# Mutations at an antibody interface with a RidA family protein

This site on a RidA family protein from Burkholderiaceae mixes small nonpolar surfaces with exposed backbone and charged groups. A binder has to cover alanine, proline and leucine side chains while accommodating an arginine and an aspartate that sit side by side. The binder examined here is an antibody Fv. All structures and effects come from computational prediction, and real binding may differ.

Target sequence: MSASSNLLTRLHATPEAARIPGVPDGVIVEKGRQVYLSGHVPIDDAGQILPPDFRAQVIQVFENLKRTMQHAGIEAHHLIRIAIYVCDLKPEHLPVIRDARSLIIDPANPPASTLIGVEALFNPDVRFEVDLIAVIPDAQ

Starting heavy (VH) and light (VL) sequences: VH: EVQLVESGGGLVQPGGSLRLSCAASGFTLSLFEMHWVRQAPGKGLEWVGWISLLYGLTDYADSVKGRFTISADTSKNTAYLQMNSLRAEDTAVYYCARDDDGIFYWGQGTLVTVSS VL: DIQMTQSPSSLSASVGDRVTITCRASQDVLKRFAWYQQKPGKAPKLLIYSASSLQSGVPSRFSGSGSGTDFTLTISSLQPEDFATYYCQQDVGTTTTFGQGTKVEIK

In silico complex, binder last:
């Protein structure tokens, strides 16, 4: 059970029987400080782009996001929106992404989500990029 | 409100075929990942296979690959397990399960007995 | 396939005991990991999802921990209704694997 939060309300306009799992129709920000994360890419702590192994790149991006979330005090139920960009998106990529999302997403409190295929990202070796929008409580 | 009802189990001879049905209500089956899981008498749970109509993917355990096929009929909100070339070791209770991002909702199961 | 190894295979315990069951995955399963309870003649019941999240309606005496390859289910104070078989599960990729089960019996 997620902690009670006055910060966000998940919007569910779609009738329950027709809802796609893990994807609310939207997220309403009631209060708190909004945090807009840059797109994260599969660059390791040494500043190197990982080799083109899709699963390894996906995991690295989500680990990088997790680190940013920890520094900002963002918990999984604070996420407003996730945007996922995949070069040459194919069906076999989808379970890989689903699995790695578990590093940062609470399935009981999912963010609004967009997942799209793109022709290219800023570097040809980068096959995967994610950005987030989140909310955190007001400072003490 | 979520309900899964398996049917089609029974006694069949080795080498035979059966088709199991998993009728879903309270949700739209094609929006979820669906699994078949079996449990032989006195044994643990063994995954059989999986279908995602959203992803357009299926996959199977090595023990059944090439013999079993999972499909769905969206107009009937029903998943199927077609079992061919059945063997004695396929004897089990077969469950279907709706997978909601790692949260399984299980049916009651249907018994398949493969015996001469 | 990812192999899931539970320990112990069975255990005997008394009401009120603290029970710990472990599960090791043969490779990193991230947090794609769940614990189930099964009683004879019934379908499995989900207890813990995403390694440590308690399913709605499950008593707080159940808890899960771990990530990656090593996972633990703990029952802090065993109750009469907790005598059952427990299974771990991973669902990474397009496959799912269950542990062999741990039977918890009355001492």
């Amino acid at each position: 059970m997620s902690a009670s939060s006055n910060l966000l309300t998940r919007l569910h306009a779609t009738p329950e029987a027709a809802r796609i799992p893990g994807v609310p129709d939207g997220v309403i920000v009631e209060k708190g400080r909004q945090v807009y994360l840059s797109g994260h890419v599969p660059i390791d702590d040494a500043g190197q782009i990982l080799p083109p192994d899709f699963r390894a790149q996906v995991i690295q991006v989500f680990e990088n996001l997790k680190r940013t979330m920890q520094h900002a005090g963002i918990e999984a139920h604070h996420l407003i929106r996730i945007a996922i960009y995949v070069c040459d998106l194919k069906p076999e990529h989808l379970p890989v992404i689903r699995d790695a999302r578990s590093l940062i997403i609470d399935p009981a409190n999912p963010p609004a989500s967009t997942l799209i295929g793109v022709e290219a990202l800023f570097n040809p070796d980068v096959r995967f990029e994610v950005d987030l929008i989140a909310v955190i409580p007001d400072a003490q | 409100e979520v309900q899964l009802v398996e049917s089609g189990g029974g006694l069949v001879q080795p080498g035979g075929s059966l088709r199991l049905s998993c009728a879903a209500s309270g949700f739209t089956l094609s929006l979820f990942e669906m699994h078949w899981v079996r449990q032989a008498p006195g044994k643990g749970l063994e995954w059989v296979g999986w279908i995602s109509l959203l992803y357009g993917l299926t996959d199977y355990a090595d023990s059944v690959k090439g013999r079993f096929t999972i499909s769905a009929d969206t107009s009937k909100n029903t998943a199927y397990l077609q079992m061919n070339s059945l063997r004695a070791e396929d004897t089990a209770v077969y469950y279907c399960a709706r997978d909601d991002d790692g949260i399984f909702y299980w049916g009651q199961g249907t018994l398949v007995t493969v015996s001469s | 396939d990812i192999q899931m190894t539970q320990s112990p295979s069975s255990l005997s315990a008394s009401v009120g005991d603290r029970v710990t069951i472990t599960c090791r995955a043969s490779q990193d399963v991230l947090k794609r990991f769940a614990w189930y309870q099964q009683k004879p003649g019934k379908a499995p019941k989900l207890l813990i999802y995403s390694a440590s999240s308690l399913q709605s309606g499950v008593p707080s005496r159940f808890s899960g921990s771990g990530s990656g390859t090593d996972f633990t289910l703990t029952i802090s104070s065993l109750q009469p209704e907790d005598f059952a078989t427990y299974y771990c599960q991973q669902d990474v990729g397009t496959t799912t694997t269950f542990g062999q089960g741990t039977k918890v019996e009355i001492k």

Numbering is sequential along each chain and follows no antibody scheme. Binder residues are labelled heavy or light, and all others belong to the target.

At the start, heavy CDR-H1 lies along the stretch from Ala17 to Pro21, where a helix gives way to a loop. Heavy CDR-H2 covers Pro91, Leu94 and Pro95 on another helix, and the light chain engages the adjacent Arg98 and Asp99. Each mutant is compared with the parent sequence, the best design up to that point.

## Contacts around Pro21 and Ser102

Heavy D100E, in CDR-H3, is predicted to be tolerated, with no clear change in rank. Heavy Asp100 only grazes Pro21, whereas the longer glutamate rests against it. Proline offers no charge to pair with the carboxylate, which may be why the closer contact adds little. The parent sequence is kept.

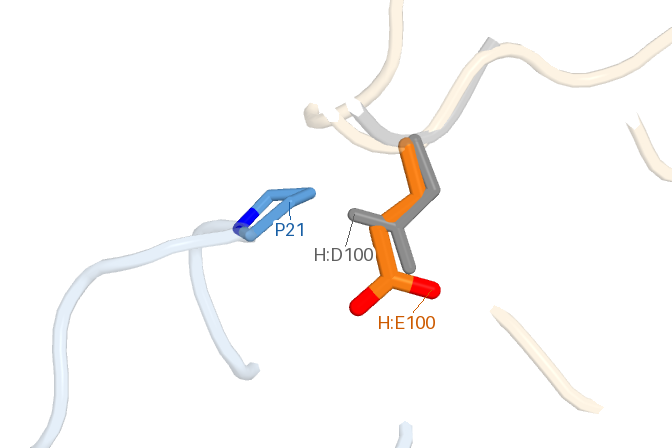
Heavy D100E beside target Pro21, with the old side chain in gray, the new one in orange and target residues in blue. Each close-up shows one of several predicted models, with close polar atoms joined by dashes; a bond that most other predictions lack is treated as absent in the text.

Heavy L54R, in CDR-H2, ranks about level with the parent sequence and is not adopted. The leucine brushes Ile20, and the arginine makes similarly faint contact with Ile20 and Pro21. The salt bridge from heavy Glu33 to Arg98 disappears, as does the contact of heavy Leu57 with Pro91, so neither appears essential in this setting.

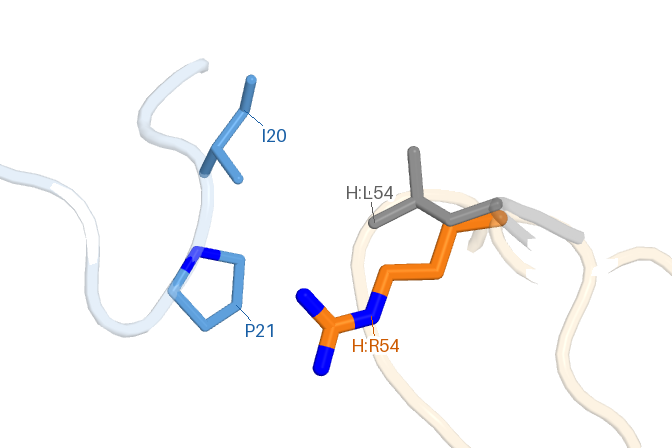
Heavy L54R with target Ile20 and Pro21.

With heavy F32Y, in CDR-H1, predicted binding is essentially unchanged, and phenylalanine stays. Both aromatic rings lie against Pro21, a common pairing for the nonpolar face of proline. The added hydroxyl gains no hydrogen bond to the target, suggesting that the ring does the work.

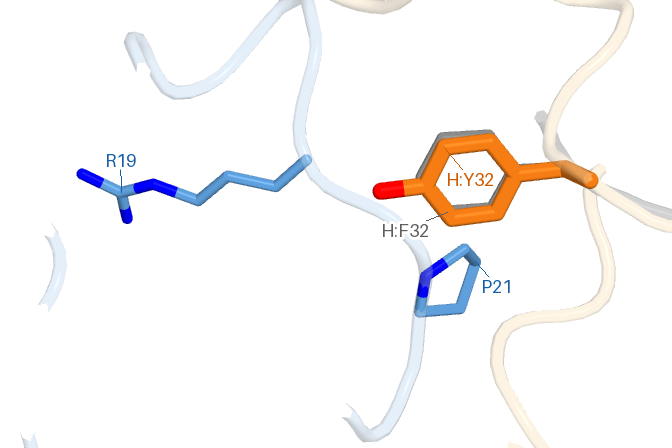
Heavy F32Y with target Arg19 and Pro21.

Light K31R, in CDR-L1, is predicted to be neutral and is set aside. Lysine and arginine carry the same charge, and each only skims Ser102. A contact appears elsewhere between heavy Leu31 and Ile20, without evident benefit.

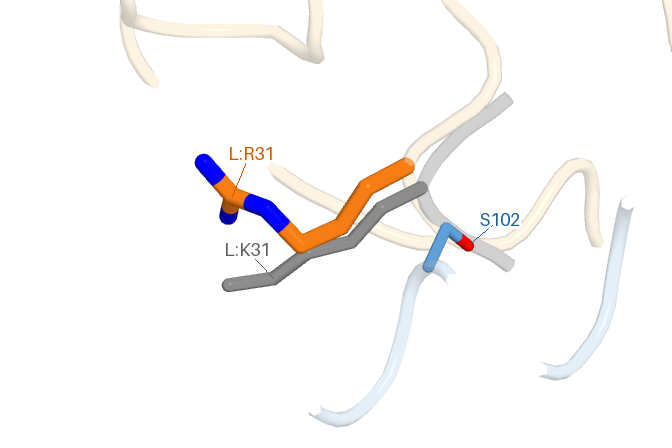
Light K31R with target Ser102.

## Heavy CDR-H1 and the stretch from Glu16 to Pro21

Heavy G26L leaves the ranking much as it was, so the parent sequence stands. Glycine and leucine are both at the margin of contact with Ala17. The added nonpolar bulk apparently finds no target surface to cover.

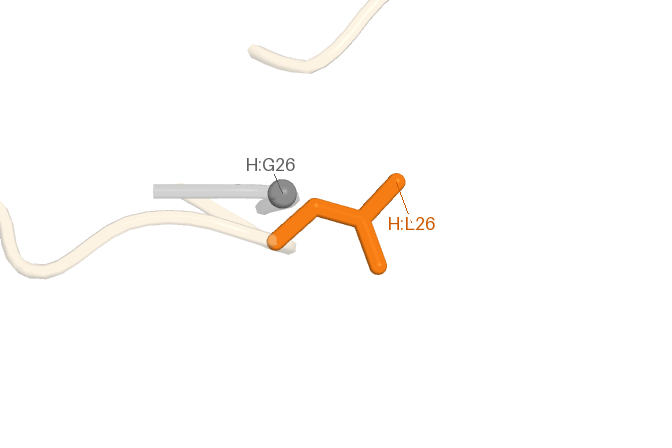
Heavy G26L, with no target residue near enough to be drawn.

Heavy F27L is predicted to be tolerated but no better, and is not retained. The phenylalanine has only a glancing contact with Ala17, and the smaller leucine has no persistent target contact. This ring seems to contribute little to the interface.

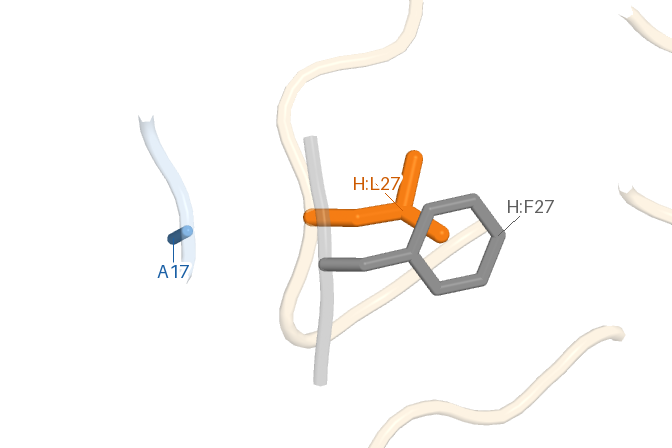
Heavy F27L with target Ala17.

Heavy L29S is predicted to improve binding and becomes the parent sequence. The leucine has no stable contact with the target, whereas the serine hydrogen-bonds to the backbone of Arg19. A small hydroxyl side chain can approach a peptide group closely and bond with it, which leucine's side chain cannot do.

The surrounding contacts also shift. Heavy Thr28 gives up its hydrogen bonds to the Ala17 backbone, and heavy Leu31 moves from Ala18 to Ile20. Heavy Tyr55 gains contact with Arg98, and heavy Asp101 with Pro107. The advantage may therefore reflect a reseating of the binder as well as the new bond.

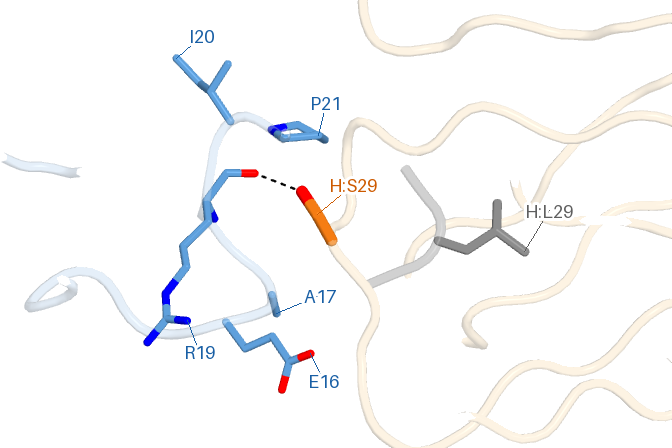
Heavy L29S with target Glu16, Ala17, Arg19, Ile20 and Pro21, the earlier binder superimposed on the mutant's pose.

Heavy T28R ranks higher than this parent sequence and replaces it, with L29S carried along. Threonine and arginine both make only marginal contact with Glu16 and Ala17, and no salt bridge forms, so direct contacts do not explain the gain. The visible changes are further along the loop. Heavy Ser30 takes over the Arg19 backbone hydrogen bond from heavy Ser29, and heavy Phe32 extends onto Ala18 and Arg19. The contacts of heavy Leu31 with Ile20 and heavy Tyr55 with Arg98 are lost. The mutation plausibly acts through the placement of the loop.

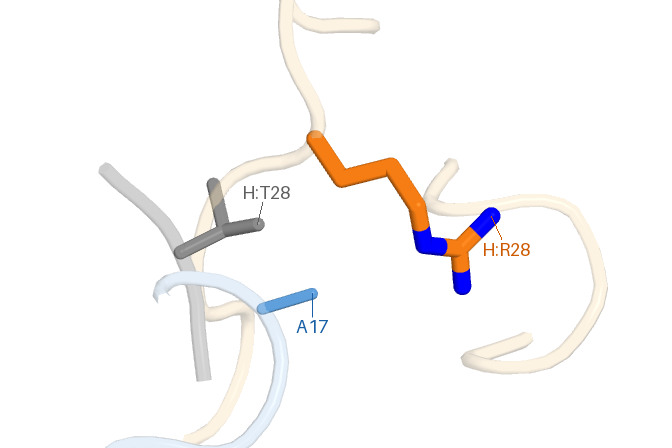
Heavy T28R with target Ala17, the earlier binder superimposed on the mutant's pose.

Heavy S30R is a much poorer predicted binder and is discarded. The serine's hydrogen bond to the Arg19 backbone gives way to a backbone-to-backbone bond between the arginine and Ala17. Heavy Ser29 resumes bonding to Arg19, but heavy Phe32 loses Ala18, Arg19 and Ile20. The long, charged side chain probably cannot fit where serine sits, and so disturbs the seating of the nearby ring.

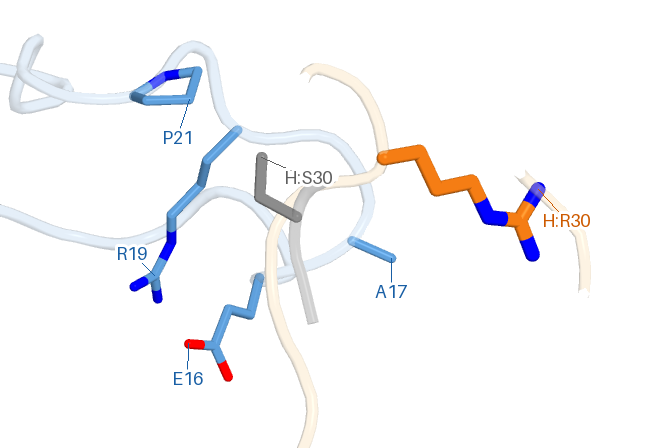
Heavy S30R with target Glu16, Ala17, Arg19 and Pro21.

Heavy L31V is predicted to be strongly damaging, and leucine is retained. In this parent sequence the leucine has no lasting target contact, while the valine brushes Arg19, Ile20 and Pro21. The bond from heavy Ser30 to Arg19 is lost, along with the contacts of heavy Phe32 with Arg19 and Ile20. New contacts of heavy Arg28 with Glu16 and heavy Tyr55 with Arg98 do not compensate. Leucine may support a loop shape that valine, which branches next to the backbone, disfavors.

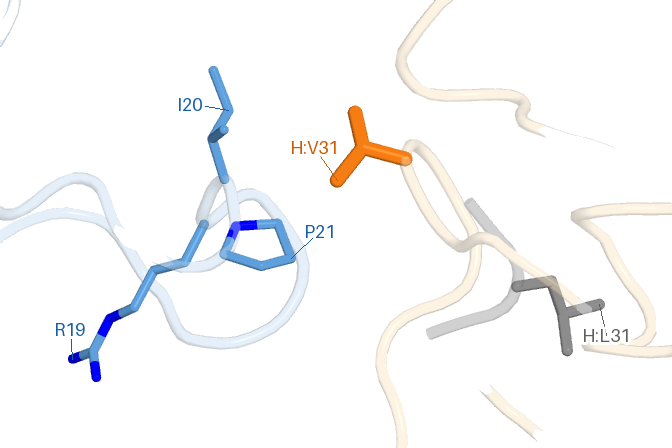
Heavy L31V with target Arg19, Ile20 and Pro21, the earlier binder superimposed on the mutant's pose.

## Heavy CDR-H2 and light CDR-L3

Heavy Y55F ranks about the same as the parent sequence, which is kept. Phenylalanine preserves the tyrosine's contacts with Leu94 and Pro95 and also reaches Arg98, while heavy Ile103 loses contact with Ala108. The hydroxyl appears dispensable on this largely nonpolar patch.

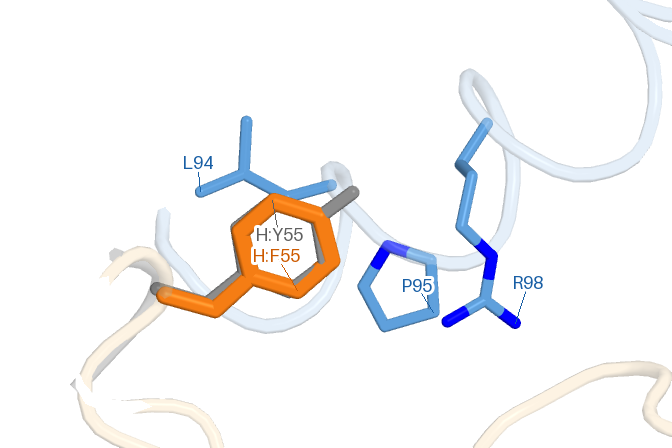
Heavy Y55F with target Leu94, Pro95 and Arg98.

For light V92T, in CDR-L3, predicted binding is weaker, so valine stays. Threonine has nearly the same shape and still lies against Asp99, but its hydroxyl gains no hydrogen bond there. Across the interface, heavy Ser30 switches from the backbone of Arg19 to that of Ala17, and heavy Phe32 loses Ala18 and Arg19. The local contacts do not explain this distant shift, although a small change in how the Fv sits could produce it.

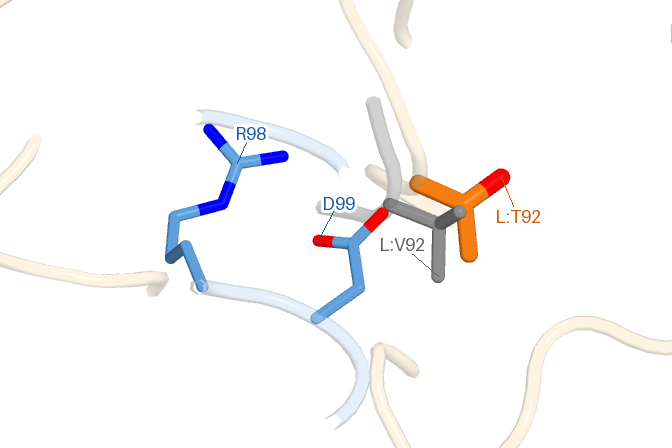
Light V92T with target Arg98 and Asp99.

Heavy L54V is predicted to impair binding severely and is dropped. In the current parent sequence the leucine rests on Ile20, whereas the shorter valine contacts Pro21 instead. Heavy Tyr55 adds a contact with Arg98, which does not offset the change. Since arginine is tolerated here in the starting sequence, reach toward Ile20 may matter more than nonpolar character alone, though the two mutants have different parents.

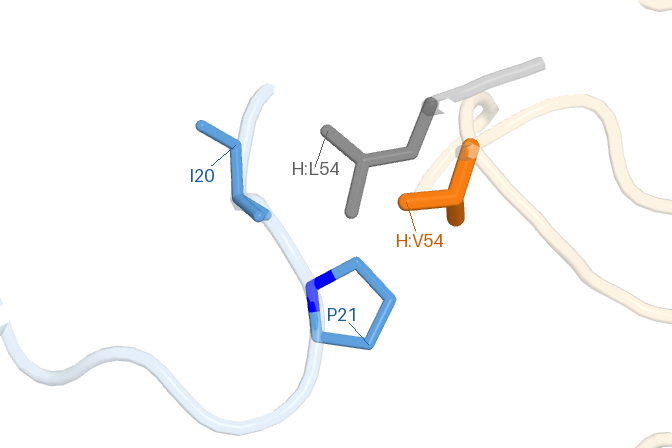
Heavy L54V with target Ile20 and Pro21.

Heavy Y55G ranks far lower and is not carried forward. The tyrosine covers Leu94 and Pro95, while glycine has only slight contact with Pro91 and Leu94. Heavy Glu33 also loses its contact with Pro21. Taken with the tolerated phenylalanine, this suggests that the ring's coverage of the helix is what counts, although glycine may also loosen the loop.

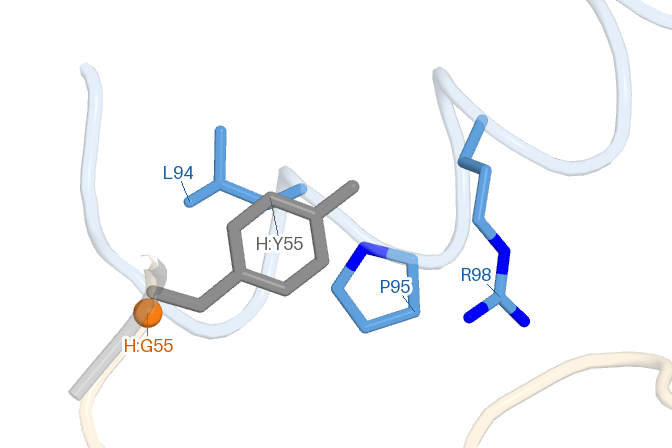
Heavy Y55G with target Leu94, Pro95 and Arg98.

## The assembled interface

The best design carries heavy T28R and heavy L29S. It ranks far above the starting sequence, and its interface is predicted with confidence.

Final sequences: VH: EVQLVESGGGLVQPGGSLRLSCAASGFRSSLFEMHWVRQAPGKGLEWVGWISLLYGLTDYADSVKGRFTISADTSKNTAYLQMNSLRAEDTAVYYCARDDDGIFYWGQGTLVTVSS VL: DIQMTQSPSSLSASVGDRVTITCRASQDVLKRFAWYQQKPGKAPKLLIYSASSLQSGVPSRFSGSGSGTDFTLTISSLQPEDFATYYCQQDVGTTTTFGQGTKVEIK

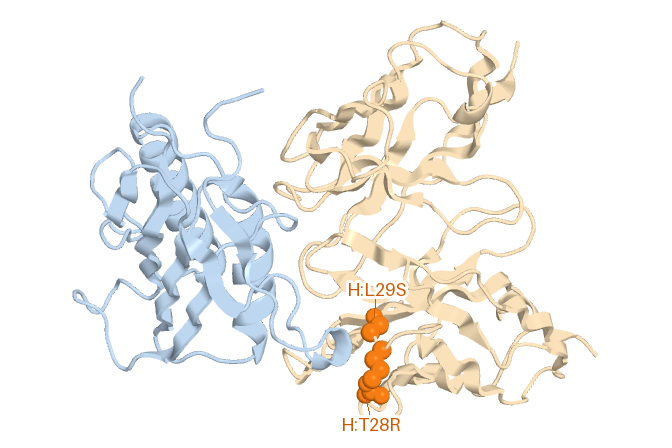
The whole final complex, with the target in pale blue, the binder in pale orange and the side chains that differ from the start as orange spheres.

Along Ala18 to Pro21, the predictions favor a small hydrogen-bonding side chain at heavy 30, directed at the Arg19 backbone, and an aromatic ring at heavy 32. Heavy Arg28, Ser29 and Leu31 appear to help indirectly by positioning that loop. Heavy 54 is best served by a side chain long enough to reach Ile20, and heavy 55 by an aromatic ring over Leu94 and Pro95.

At Asp99, the predictions prefer nonpolar valine to threonine at light 92. The model also shows a salt bridge from light Arg32 to Asp99, and backbone-mediated hydrogen bonds from light Asp91 to Arg98 and from light Gly93 to Arg98 and Asp99. Heavy Asp101, heavy Ile103 and light Tyr49 cover Pro107. No mutant tests those positions directly.

The predictions disfavor arginine at heavy 30, shortening heavy Leu31 or Leu54 to valine, and removing the ring at heavy 55. Extra contacts at the margins bring little predicted benefit, and changes that pull heavy Ser30 and Phe32 away from Arg19 are best avoided.